# Fitting a helical minibinder to a STAS domain

The site on this STAS domain-containing protein from Desulfobacterales posed a mixed chemical problem. Its largely helical surface set proline, leucine, isoleucine and methionine beside polar and charged side chains, so a binder had to cover nonpolar carbon without stranding groups that need water or a hydrogen-bond partner. All structures here were modelled, and every statement about binding is a prediction from those models, not a measurement.

Target sequence: MAKARKNPSKKVIKPGQEIISSRADNLRKALYKTSEEGVKDLFLDFAEVKTVDPVGLAVIIAAHNTLKNAGGKLTLINVSDEFFNLFRTMQLDRHVELQQIAKTPSR

Starting binder: SFRDALKDLDEDIIIEFYEEQKEILEELEEEQKKSDDEEAKKKRKKLIEFIKRVVEYLKEYILNN

In silico complex, binder last:
């Protein structure tokens, strides 16, 4: 008998205002825990993110690779225009899916 | 650390990303030399500074790994 539990394959993580070296270890651990839980579609919510540095970026890329190897993917959602421009300039969207801030939040 | 963040990432992915970032940085720096538009130069300078930092982190990782 197949038991339908809640769908564990999707999760949203909100990293806070800063994805930087001082907070990278906590974010890495949170992302690792999602892989341990069998999450396949992980969303990293950029709505409150004000700062990203190269170490924070490395954590995001590594999380994408970990999810990809487990048959999942990482999507960055609510990405501001500033970060969207940066990430597109770096061609990060060749590796990680990017979604800009939604225009109709009441949905 | 940067090294801790990348330790589980496939080396081919790291090298490909590094080469991509070097090419992008070279293009941006070339555009910066040609530009007369101060507002565009300010925006591009921020991009260059960030990407330059990423390139240096990746280079050191590859050389020491």
């Amino acid at each position: 008998m197949a038991k339908a539990r809640k769908n564990p394959s999707k999760k949203v993580i909100k990293p806070g205002q800063e994805i930087i070296s001082s907070r990278a270890d906590n974010l890495r651990k949170a992302l690792y825990k999602t892989s341990e839980e069998g999450v396949k579609d992980l969303f990293l919510d950029f709505a409150e993110v004000k700062t990203v540095d190269p170490v924070g970026l490395a954590v995001i890329i590594a999380a994408h690779n970990t999810l990809k190897n487990a048959g999942g993917k990482l999507t960055l959602i609510n990405v501001s225009d500033e970060f969207f421009n940066l990430f597109r300039t770096m061609q990060l969207d060749r590796h990680v899916e990017l979604q800009q801030i939604a225009k109709t939040p009441s949905r | 650390s940067f090294r801790d963040a990348l330790k589980d990432l496939d080396e081919d992915i790291i090298i490909e990303f590094y080469e991509e970032q070097k090419e992008i940085l070279e293009e941006l720096e070339e555009e910066q030399k040609k530009s007369d538009d101060e507002e565009a130069k300010k925006k591009r300078k921020k991009l260059i500074e960030f990407i330059k930092r990423v390139v240096e982190y990746l280079k050191e990782y590859i050389l020491n790994n």

The binder had 65 residues in three helices. Each variant was made from, and compared with, the best design so far, called the template. Mutations always refer to the binder.

## 1. L6V, F17L and E20Y

Computed binding was essentially unchanged, and the template stayed. In helix 2, F17 had touched target I61, L92 and H95, whereas leucine kept only I61. Y20 replaced a salt bridge to target R94 with a hydrogen bond and packing, and lost the bond to H95. V6 only grazed target A58, while binder Y57 gained target V55. Gains and losses may have cancelled.

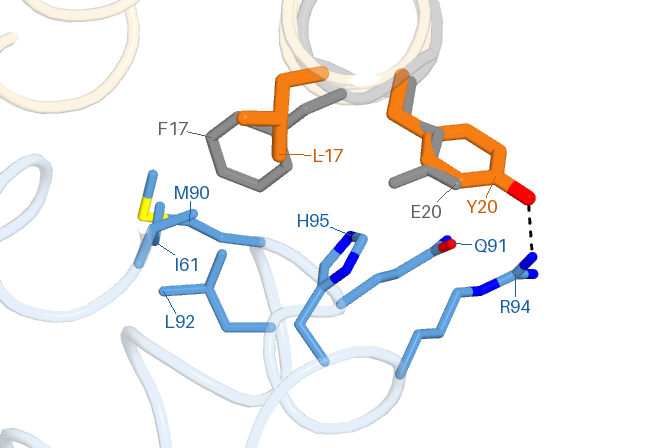
F17L and E20Y near target I61, L92, R94 and H95, with old side chains in gray, new ones in orange and target residues in blue. Only one of the repeated predictions is pictured each time, with dashes for its possible hydrogen bonds; the text follows the consensus of the predictions, so the two can differ.

## 2. A5M, F17H and R53K

This variant was predicted to bind more weakly and was dropped. A5, in helix 1, had nestled against target A58 and V59, but methionine found no stable contact, perhaps for lack of room. H17 hydrogen-bonded to target H64 and gave up L92, putting a polar ring beside nonpolar I61. K53 still met target P54. The first two mutations seemed the likelier causes, though neither was isolated.

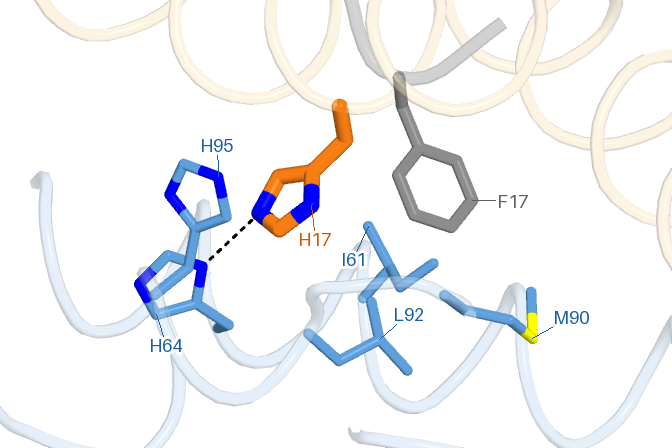
F17H among target I61, H64, L92 and H95.

## 3. D8E, L47I and K52R

Computed binding went up, and all three mutations entered the template. D8 had only brushed target N65, while the longer glutamate reached a hydrogen bond with target Y32. In helix 3, I47 kept the contact with target L86 and added T89, whose methyl group suits a branched hydrocarbon. Position 52 had no lasting contact either way. The new contacts plausibly helped, despite binder D4 now lying near the like-charged target D25.

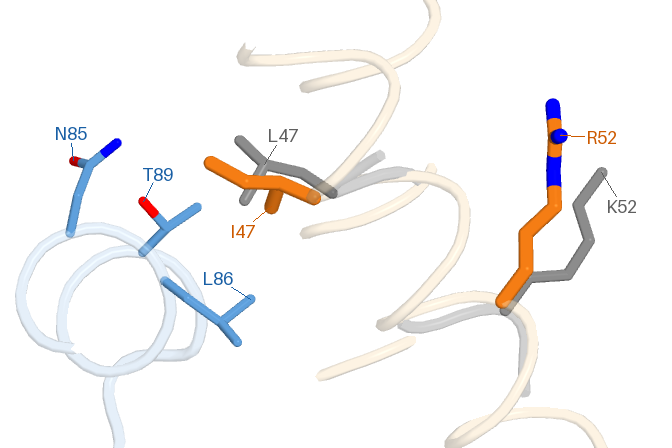
L47I and K52R, with target N85, L86 and T89.

## 4. L9M, I13F and I24V

The predicted effect was positive, making this the new template. In the first loop, flexible M9 added target I61 to leucine's contacts with A62 and N65. I13 had scarcely reached the target, but phenylalanine lay against I61 and H95. V24 kept target Q91 and traded M90 for T89. Binder D10 also gained hydrogen bonds to target N65, and E20 one to H95, while L6 lost A58. Fuller coverage of I61 was an attractive explanation, although the three mutations could not be separated.

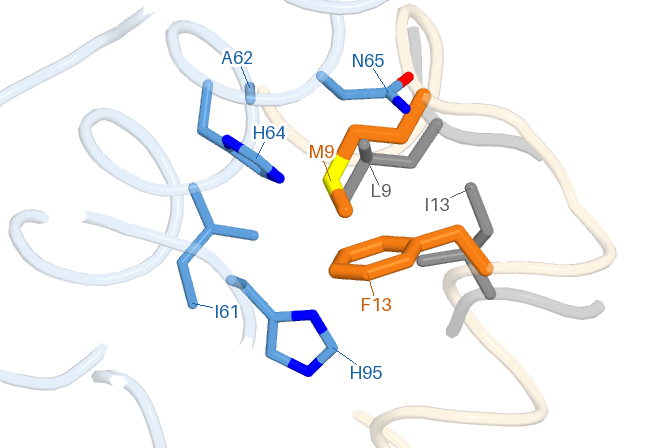
L9M and I13F beside target I61, A62, N65 and H95.

## 5. F2M, F13R and F50K

Computed binding fell sharply, and the variant was discarded. F50, in helix 3, had spanned target V52, D53, P54, L57, L86 and M90; lysine retained only L86. R13 left I61 and H95 for A62, and M2 lost P54, V55 and A58. The whole binder shifted, and D10 lost its bonds to target N65. Putting charges where two rings had covered largely nonpolar surface was probably costly.

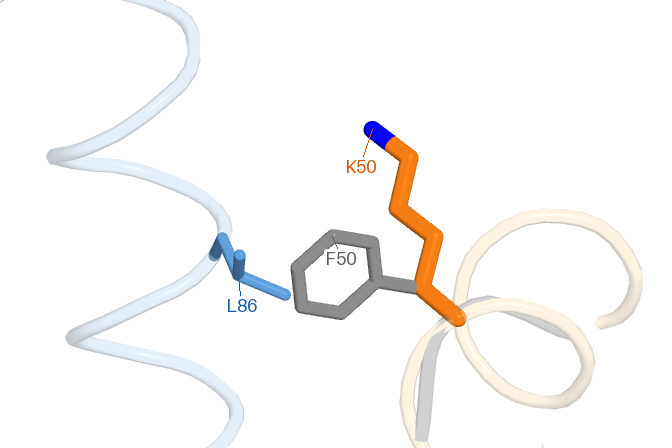
F50K near target L86, with the template superposed on the variant's pose.

## 6. E39K and K45Q

The predicted effect was neutral, so neither mutation was kept. Both helix 3 positions lacked persistent target contacts before and after, which probably explained why reversing one charge and removing another mattered so little.

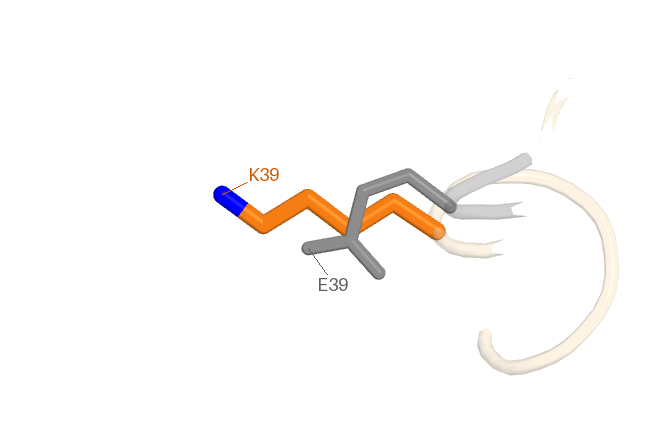
E39K, with no target residue close enough to draw.

## 7. I14V and K45Q

Computed binding held level, and the template stood. Position 14, although next to F13 in helix 2, engaged the target as neither isoleucine nor valine. Q45 again stayed clear of the interface.

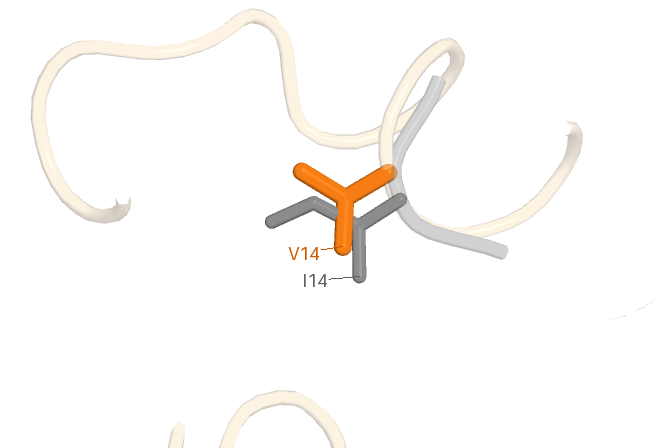
I14V, with no target residue near enough to show.

## 8. F2W, F50G and I51L

This combination was predicted to bind far more weakly and was rejected. The model could not place the binder reliably, so no new contacts could be read. In the template, F2 had covered target P54 and V55 along with A58, and both F50 and I51 had touched M90. Removing the F50 side chain was the obvious suspect, but the bulky tryptophan or reshaped residue 51 could have contributed.

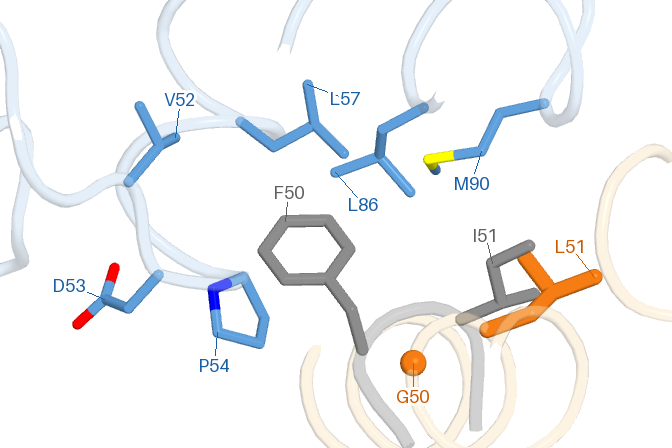
F50G and I51L, with target V52, D53, P54, L57, L86 and M90.

## 9. F17L and Y57G

The pair was predicted to bind more tightly, and both mutations were carried forward. Curiously, each removed contacts: L17 left target L92 and only skimmed I61 and H95, and G57 gave up tyrosine's contact with P54. Binder V24 also lost T89, but F13 gained target H64 and N65. A smaller neighbour may have let F13 settle, yet F17L had brought no net gain in variant 1, with other partners and before F13 was present. The contacts did not fully explain this result.

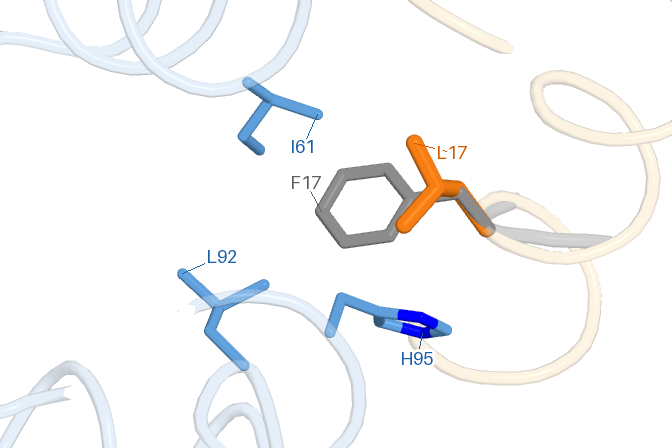
F17L beside target I61, L92 and H95.

## 10. E16Q, E39K and E60D

Predicted binding barely moved, and the template was retained. Residue 16, in helix 2, only grazed target H95 as either acid or amide, and positions 39 and 60 remained outside the interface.

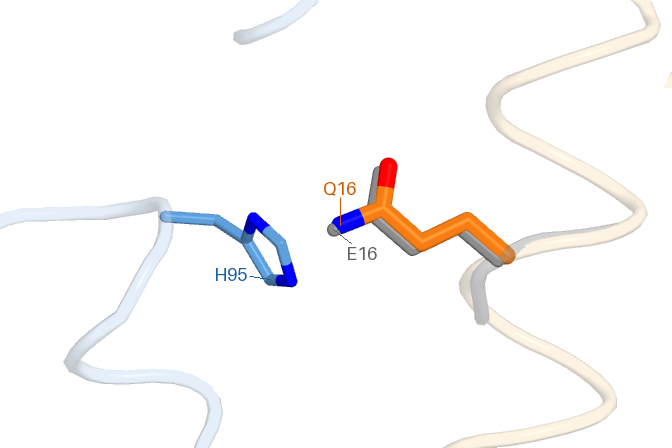
E16Q next to target H95.

## 11. D10E, L28E and F50V

Computed binding went down steeply, and none of these was kept. V50 reached only target L86, so staying hydrophobic was apparently not enough at this position. In the loop, E10 kept a hydrogen bond to target N69 but lost those to N65. E28 still touched target T89, now with a charged side chain. Binder F13 also lost H64, and V54 lost M90. The missing ring fitted the earlier losses at position 50, though the other mutations may have shared the blame.

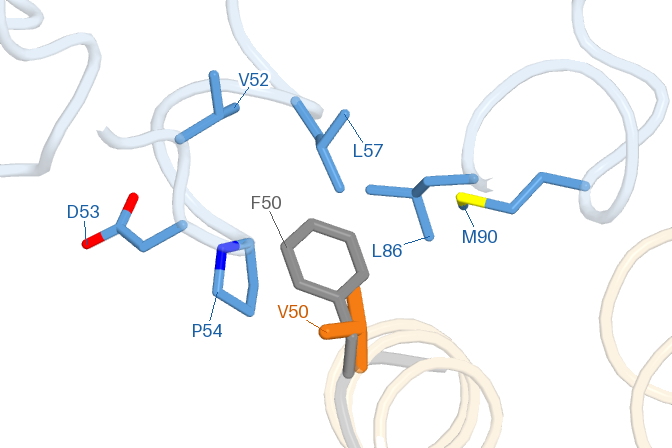
F50V facing target V52, D53, P54, L57, L86 and M90.

## 12. F2M, E8H and F50Y

The variant was predicted to bind about as well as the template, which stayed in place. Y50 preserved all of phenylalanine's contacts and added hydrogen bonds to the backbone of target V52 and D53. These may merely have repaid the cost of taking a hydroxyl out of water. M2 held target P54 and V55, suggesting that F2M alone had not caused the drop in variant 5. Position 8, by now only marginally in contact, remained so as histidine.

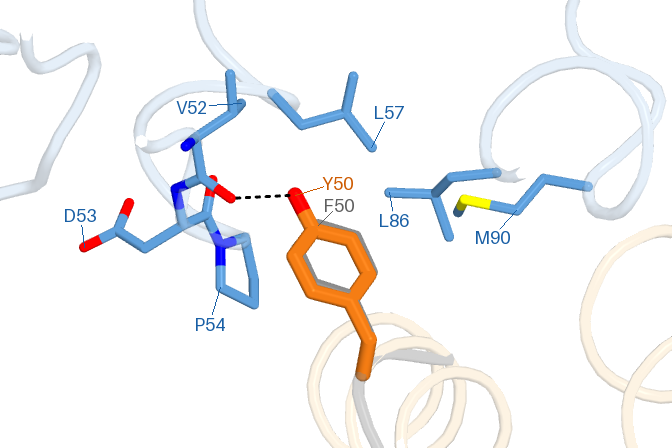
F50Y with target V52, D53, P54, L57, L86 and M90.

## 13. I51V, R53T and E60D

The predicted effect was negligible, and the template was unchanged. In helix 3, V51 still reached target M90 and T53 still met P54, although binder V54 lost M90. Position 53 therefore seemed to contribute simple packing that needed no positive charge. D60 stayed away from the target.

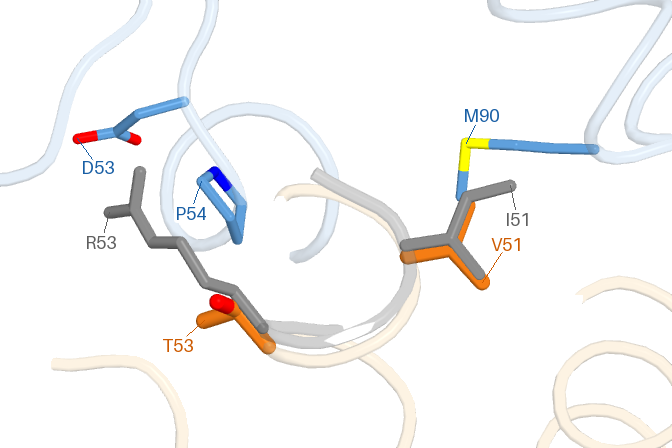
R53T and I51V near target D53, P54 and M90.

## 14. L17I and V24I

Computed binding stayed much the same, and neither mutation was adopted. I17 rested against target H95, and I24 regained M90 while keeping Q91. Binder K7, however, came near the similarly charged target R28. Either that offset the extra packing, or these positions cared little which aliphatic residue they held.

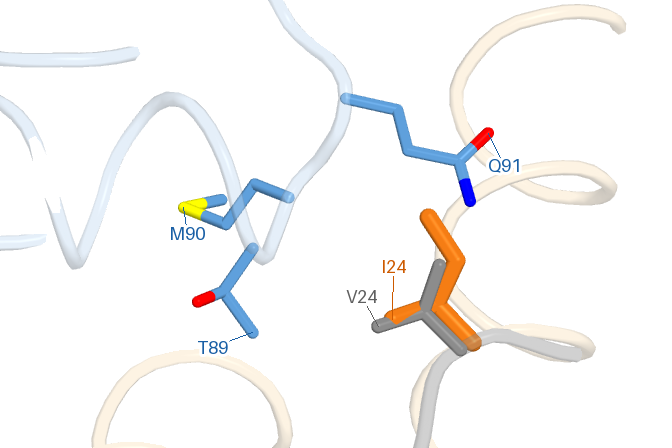
V24I alongside target T89, M90 and Q91.

## 15. E16Q and D36T

No appreciable change in binding was predicted, so the template remained. Q16 again made only glancing contact with target H95, and loop position 36 had no consistent partner on the target as either residue.

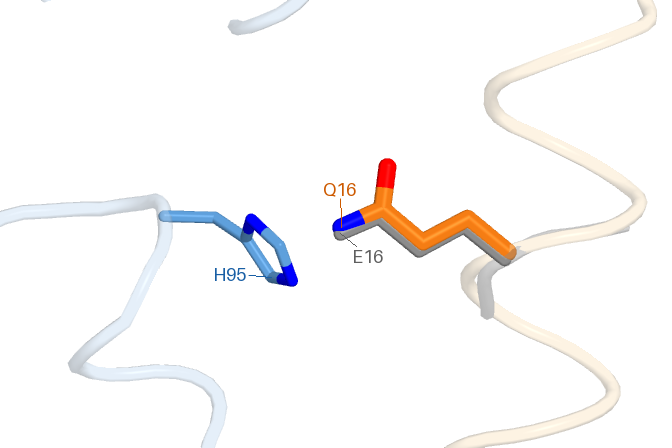
E16Q and the nearby target H95.

## 16. D36T and I51V

Computed binding was again on a par with the template, and the pair was set aside. V51 maintained the contact with target M90, suggesting that isoleucine's extra carbon was dispensable. T36 stayed off the interface, and binder M9 picked up target A58 without evident benefit.

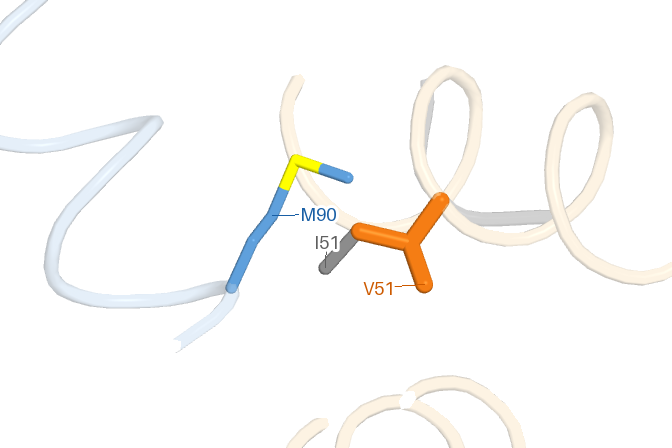
I51V against target M90.

## What this target wants from a binder

The best design was variant 9, carrying D8E, L9M, I13F, F17L, I24V, L47I, K52R and Y57G. It was predicted to bind far more tightly than the starting binder, with a confidently modelled interface.

Final binder: SFRDALKEMDEDFIIELYEEQKEVLEELEEEQKKSDDEEAKKKRKKIIEFIRRVVEGLKEYILNN

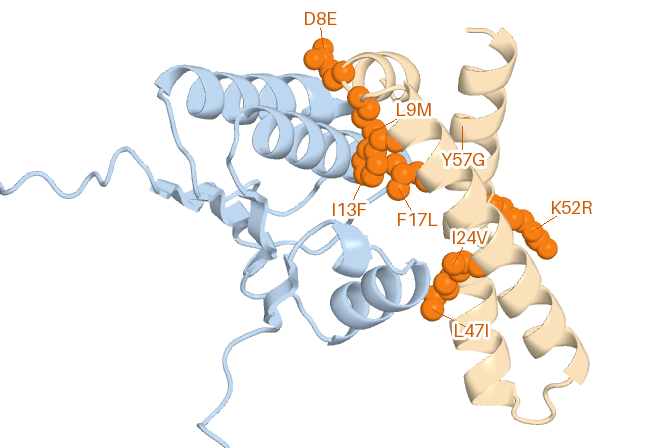
The final complex, with the target in pale blue, the binder in pale orange and side chains that differ from the start as orange spheres.

The predictions favored an aromatic ring at binder position 50, phenylalanine or tyrosine, spanning target P54, L57, L86 and M90. Nonpolar I47, I51 and V54 surrounded it, with valine also tolerated at 51. A second cluster, M9 and F13, covered target I61 and its neighbours. Helix 1 contributed phenylalanine or methionine at position 2 against target P54 and V55, and a small A5 against A58 and V59. Aliphatic residues sufficed at 17 and 24.

At the polar edges, the favored design hydrogen-bonded D10 to target N65 and N69, E20 to H95, and Q21 to the M90 backbone. Changing side chains that lay off the interface generally did little. The predictions argued most strongly against a small or charged residue at 50, and more tentatively against a charge at 13 or 28, a longer acid at 10, bulk at 5 or a polar ring at 17, since each of these was tested only alongside other mutations.